# Side-chain swaps in a nanobody against a fibronectin type-III domain-containing protein

A tryptophan marks the site studied on this fibronectin type-III domain-containing protein, lying in a strand that mixes hydrophobic and acidic residues. All structures and binding outcomes here were computed, and none was measured.

Target sequence: MPAPDLEIVAGTTFGFEVTWEDGSGTQTPIDISGCAVRFQVRTGTDKLLVDCSTENGCIEVTDPATGIIAVQVKPEQTRGHYPSQWEGADYELRVYFPSGDVYSILRGRAKLLRGAIHD

Starting nanobody sequence: QVQLVESGGGSVQAGGSLRLSCAASGSTYSPNAMGWYRQAPGKQRELVAAIFDNGSADYADFVKGRFTISRDNAKNTVYLQMNSLKPEDTAVYYCKAIYRRVGSSIHLYDYWGQGTQVTVSS

Numbering is sequential along each chain and follows no antibody scheme. In the starting model, the binder's CDR3 loop ran alongside that strand, forming backbone hydrogen bonds with target Glu17, Thr19, Glu21 and Gly23. Its CDR2 loop met a second target strand, around Ser104 to Arg107.

## 1. Asp58 to Thr, Ile98 to Val and Tyr109 to Lys

In the starting binder, Asp58 of CDR2 formed a salt bridge with target Arg107 and lay near the like-charged Glu92. In CDR3, Ile98 grazed target Ile105, and Tyr109 rested against Glu21, Gly23 and Gln27. The candidate scored far below the starting design and could not be placed reliably on the target. Losing the salt bridge may have contributed, but no swap was isolated.

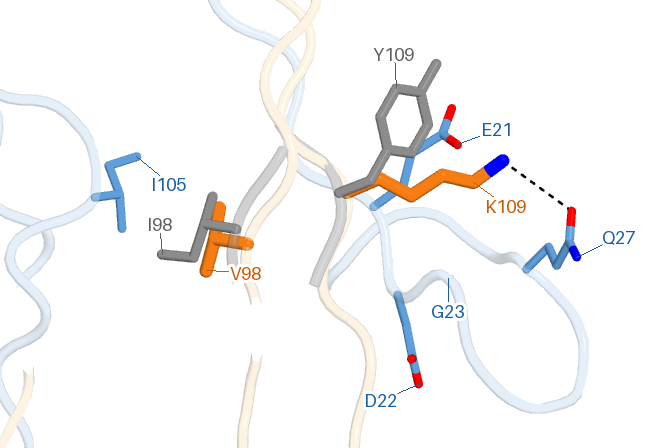
Binder Tyr109 to Lys and Ile98 to Val, with old side chains in gray, new ones in orange, and target residues including Glu21, Gln27 and Ile105 in blue. Only one of the repeated predictions is pictured each time, with dashes for its possible hydrogen bonds; the text goes by what most predictions agree on, which may be fewer bonds.

## 2. Ser105 to Arg, Ile106 to Phe and Leu108 to Pro

Binder Ser105 touched target Glu17, while Ile106 and Leu108 paired with the target backbone and together covered Phe16, Val18, Trp20, Ile105 and Leu106. With these CDR3 swaps, the design scored far below the start, and its pose was uncertain. Proline lacks a backbone amide hydrogen and could have disrupted the pairing, although the bulkier phenylalanine may also have fitted poorly.

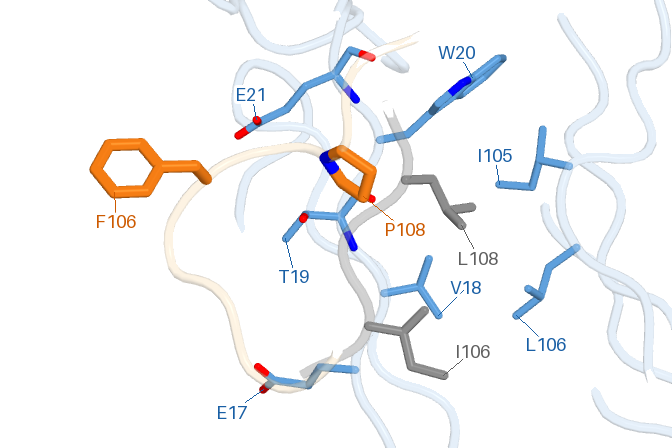
Binder Ile106 to Phe and Leu108 to Pro, overlaid on the earlier pose beside target Val18, Trp20 and Leu106.

## 3. Ile106 to Ser

The side chain of binder Ile106 sat against target Phe16, Val18 and Leu106. Serine here scored far below the starting design, leaving no dependable model of the complex. A small polar group probably could not cover this hydrophobic patch, even though its backbone could still form the same hydrogen bonds.

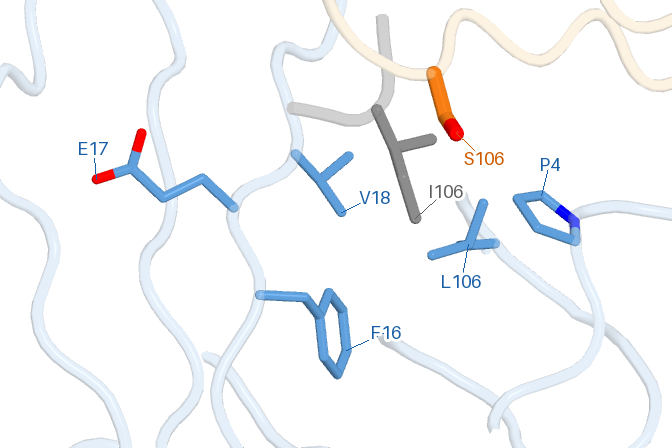
Binder Ile106 to Ser, with target Phe16, Val18 and Leu106.

## 4. Asn54 to Ser, Tyr109 to His and Tyr111 to Ile

Asn54 in CDR2 made only glancing contact with target Asp90, Arg107 and Gly108. Binder Tyr109 lay against target Glu21, Gly23 and Gln27, and Tyr111 against Gly23 and Ser24. This combination scored far below the start. Its placement was unresolved, though the two tyrosine rings may have covered the target loop better than their smaller replacements.

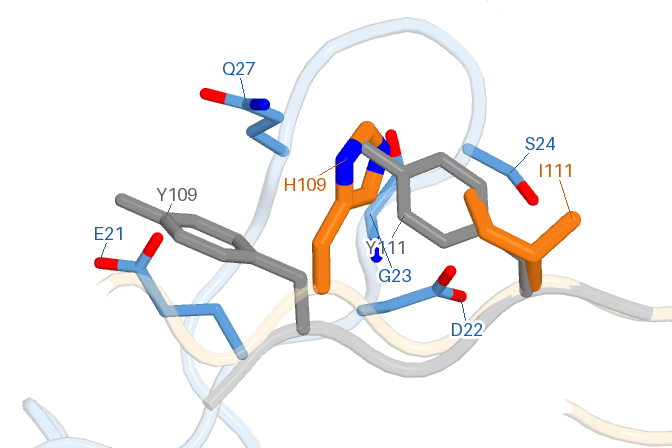
Binder Tyr109 to His and Tyr111 to Ile, superimposed on the earlier pose near target Glu21, Gly23 and Ser24.

## 5. Phe52 to Arg, Tyr109 to Gly and Asp110 to Gly

Phe52 in CDR2 contacted target Ser104, Leu106 and Arg107. In CDR3, Tyr109 met the target around Gly23, and Asp110 hydrogen-bonded to Trp20. The candidate scored far below the starting design, with no reliable pose. Removing two rings and a hydrogen-bonding group, or loosening CDR3 with consecutive glycines, could each have been costly.

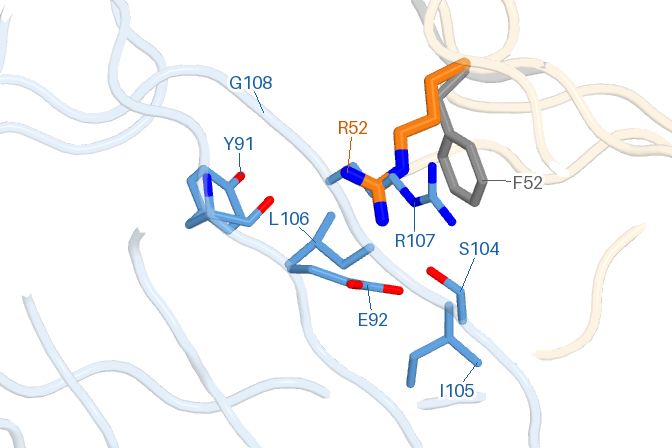
Binder Phe52 to Arg, laid onto the earlier pose beside target Ser104, Leu106 and Arg107.

## 6. Asp110 to Lys

Besides its hydrogen bond and packing with target Trp20, binder Asp110 paired with the backbone of Glu21 and Gly23. The charge reversal scored far below the start, and the complex could not be modelled with confidence. Lysine is longer and its charged amine cannot accept a hydrogen bond, so it probably suited the tryptophan's surroundings poorly.

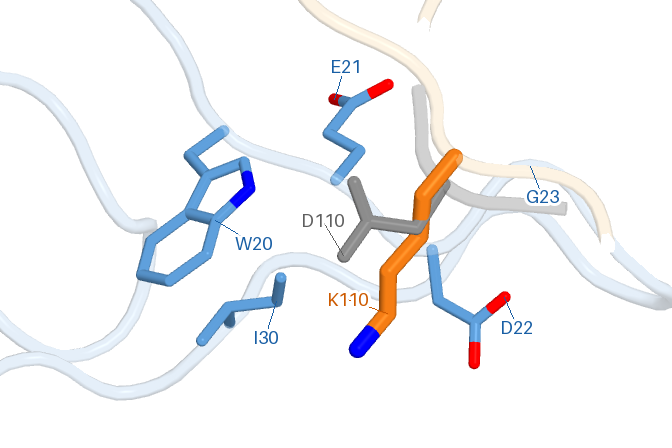
Binder Asp110 to Lys, with target Trp20, Glu21, Gly23 and Ile30.

## 7. His107 to Gln, Leu108 to Asn and Tyr111 to Thr

Binder His107 hydrogen-bonded to target Thr19, Leu108 nestled among Val18, Trp20, Ile105 and Leu106, and Tyr111 touched Gly23 and Ser24. Together the swaps scored far below the starting design. No trustworthy pose emerged. A polar asparagine in the leucine's hydrophobic seat was a plausible cause, but its effect was not separated from the others.

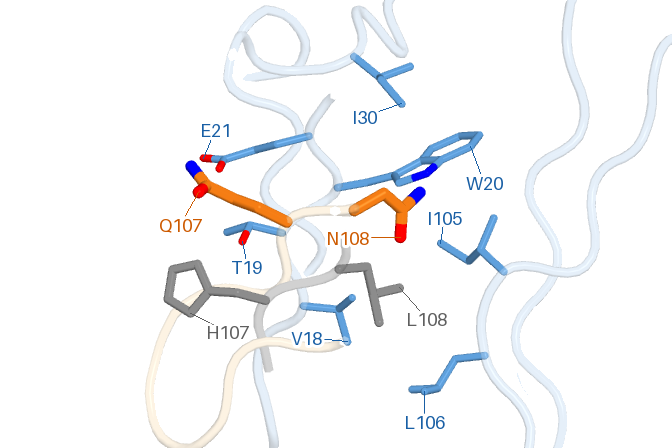
Binder Leu108 to Asn and His107 to Gln, overlaid on the earlier pose with target Val18, Thr19 and Trp20.

## 8. Phe52 to Leu

This swap kept a hydrophobic residue where binder Phe52 met target Ser104, Leu106 and Arg107. It scored far below the start and left the binder's position uncertain. Hydrophobicity alone was apparently insufficient, suggesting that this surface needed the breadth of a flat ring.

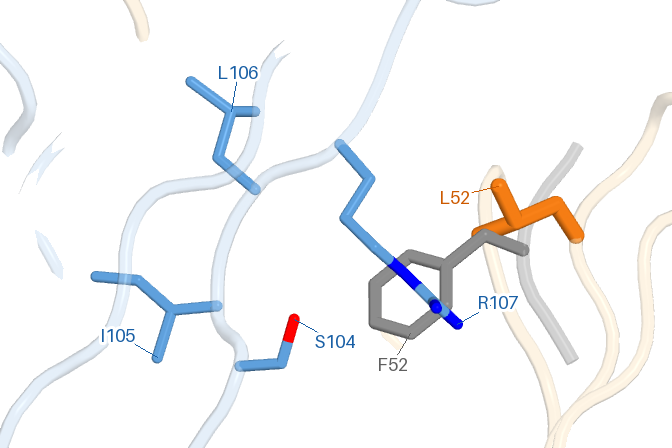
Binder Phe52 to Leu, beside target Ser104 through Arg107.

## 9. Ser105 to Arg

Ser105 in CDR3 lay against target Glu17. Arginine scored above the starting design, and this candidate became the best design so far. The new side chain kept the contact and added a salt bridge to Glu17, the likely source of the gain. The same swap had been part of candidate 2, which pointed to the other two swaps as the problem there.

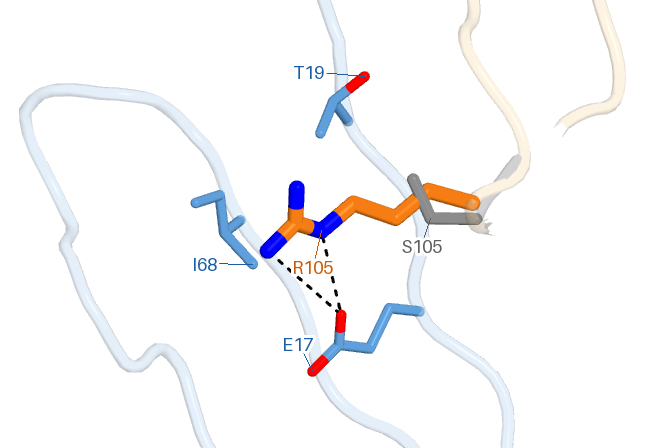
Binder Ser105 to Arg, with target Glu17, Thr19 and Ile68.

## 10. Phe52 to Ser

In the binder carrying Arg105, Phe52 rested on target Ser104 and Arg107. The serine candidate scored far below the best design so far. Ser52 kept no stable contact with the target, supporting the inference from leucine that this position needed a large ring.

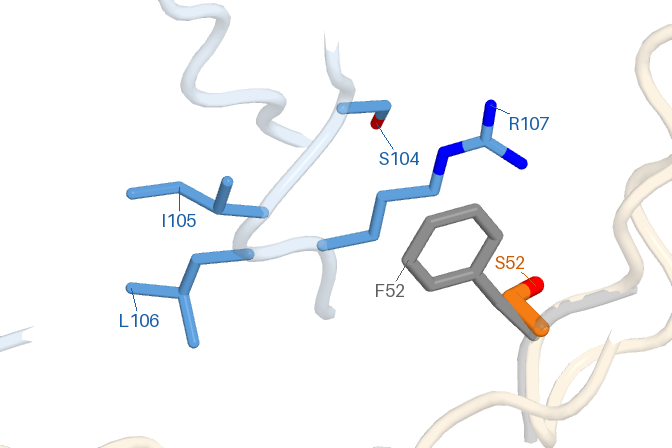
Binder Phe52 to Ser, beside target Ser104 through Arg107.

## 11. Arg100 to Ile

Arg100 in CDR3 had initially formed a salt bridge with target Asp5 and a hydrogen bond with Tyr91, but in the best design so far it lay against Ala3, Pro4 and Leu106. Isoleucine scored above that design and was carried forward with Arg105. Ile100 touched target Ala3 and made a backbone hydrogen bond with Met1, while binder Ile106 gained contact with Pro4. A compact hydrophobic residue may have let the target's nonpolar N-terminal residues settle against CDR3.

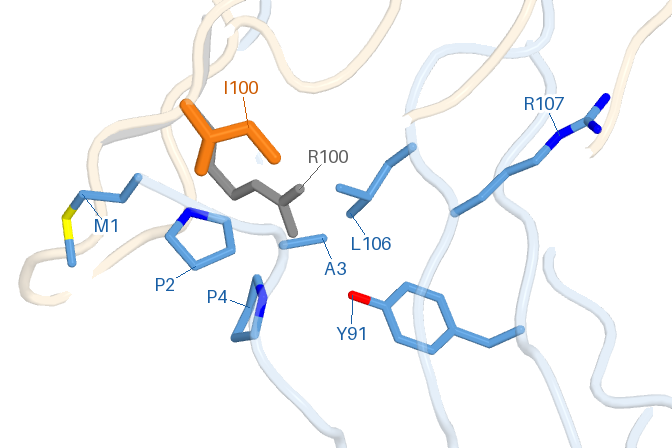
Binder Arg100 to Ile, with target Met1, Ala3, Pro4 and Leu106.

## 12. Tyr109 to Arg

Binder Tyr109 covered target Glu21, Gly23 and Gln27. The candidate scored about level with the best design so far, and the swap was not kept. Arg109 formed a salt bridge with Glu21, and binder Trp112 gained a backbone hydrogen bond to target Ser24. These additions may only have offset the lost ring packing.

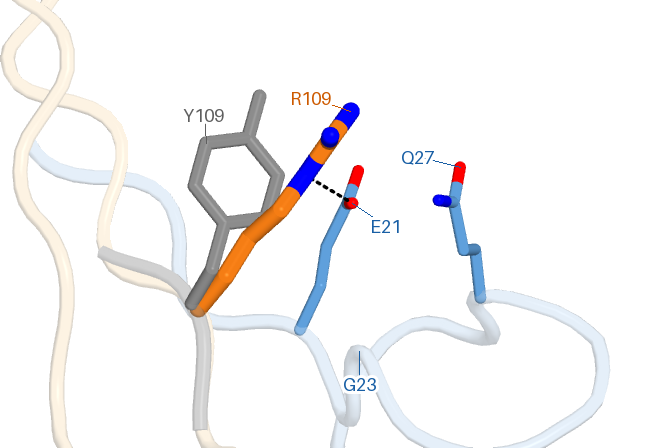
Binder Tyr109 to Arg, with target Glu21, Gly23 and Gln27.

## 13. Arg101 to Glu

Arg101 in CDR3 only brushed target Met1. Reversing its charge scored about the same as the best design so far, which stayed in place. Glutamate made equally slight contact with Met1, so charge probably mattered little at this peripheral position.

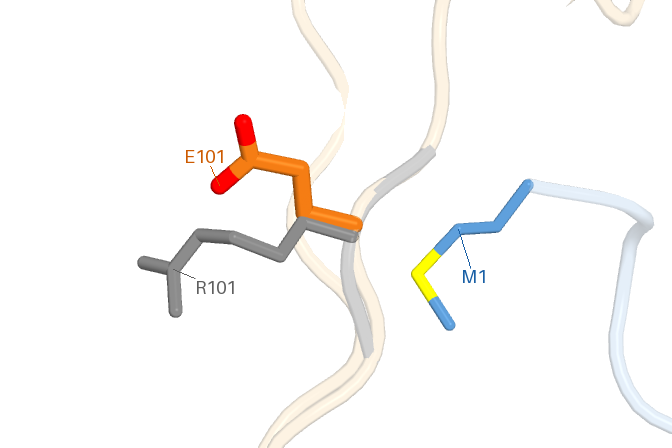
Binder Arg101 to Glu, near target Met1.

## 14. Asn32 to Thr, Phe52 to Trp and Arg101 to Glu

Asn32 in CDR1 lightly touched target Ala3 and Arg107. Binder Phe52 lay on target Ser104, Leu106 and Arg107, and Arg101 grazed Met1. This candidate scored above the best design so far, and all three swaps were kept. Trp52 retained the old ring's contacts and added target Ile105, while binder Asp58 no longer sat close to target Glu92. Thr32 and Glu101 made only marginal contact. The larger ring was a plausible explanation, since Glu101 alone had been neutral, but neither Trp52 nor Thr32 was tested separately.

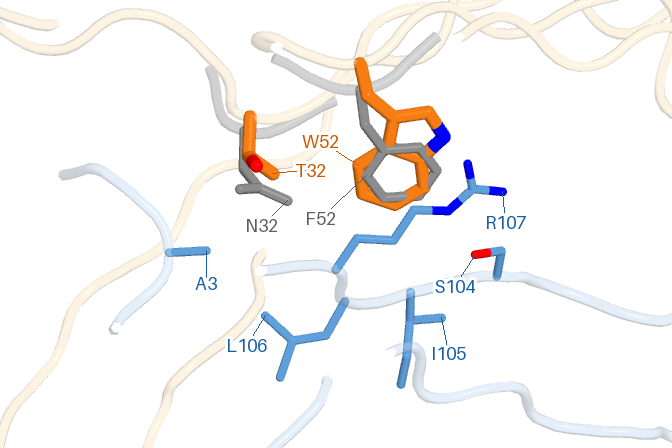
Binder Phe52 to Trp and Asn32 to Thr, with target Ala3 and Ser104 through Arg107.

## 15. Tyr109 to Phe

Binder Tyr109 now contacted target Glu21 and Gln27. Without its hydroxyl, the candidate scored roughly even with the best design so far, so tyrosine stayed. Phe109 lay against target Glu21, Gly23 and Gln27, suggesting that the ring supplied the packing and the hydroxyl added little.

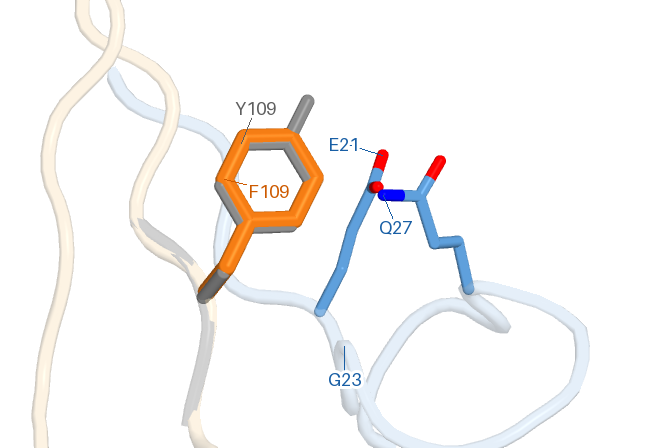
Binder Tyr109 to Phe, with target Glu21, Gly23 and Gln27.

## The final design and what the target wants

Candidate 14 was the best overall, carrying Asn32 to Thr, Phe52 to Trp, Arg100 to Ile, Arg101 to Glu and Ser105 to Arg. It scored far above the start, and its interface was predicted with confidence.

Final nanobody sequence: QVQLVESGGGSVQAGGSLRLSCAASGSTYSPTAMGWYRQAPGKQRELVAAIWDNGSADYADFVKGRFTISRDNAKNTVYLQMNSLKPEDTAVYYCKAIYIEVGSRIHLYDYWGQGTQVTVSS

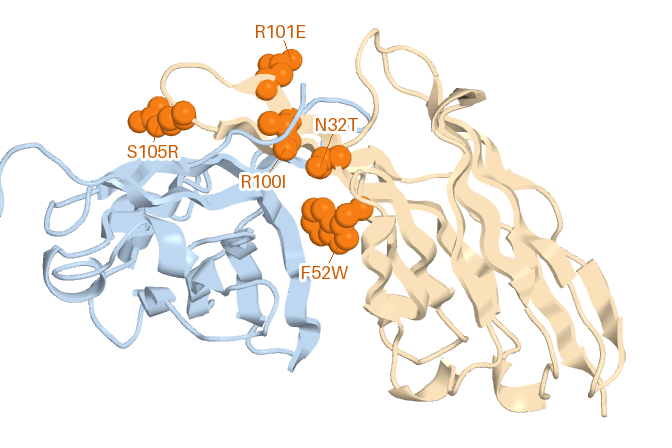
The whole final complex, with the target in pale blue, the binder in pale orange and side chains that differ from the start as orange spheres.

The predictions favored a CDR3 that paired with the target backbone from Glu17 to Gly23. Along it, binder Ile106 and Leu108 covered the hydrophobic patch around target Val18 and Leu106, and the short, acidic Asp110 hydrogen-bonded to Trp20. They also favored arginine at binder position 105, opposite target Glu17, and isoleucine at 100, beside the target's N-terminus. In CDR2, the preferred arrangement was a large aromatic residue at 52, with Ser56 and Asp58 engaging target Arg107. Binder position 101 tolerated either charge, and 109 accepted tyrosine, phenylalanine or arginine.

The clearest things to avoid in the binder were leucine or serine at 52, serine at 106 and lysine at 110, each of which alone sharply worsened predicted binding. Proline or asparagine at 108 and loss of the Asp58 salt bridge also looked unfavorable, although they were seen only alongside other swaps.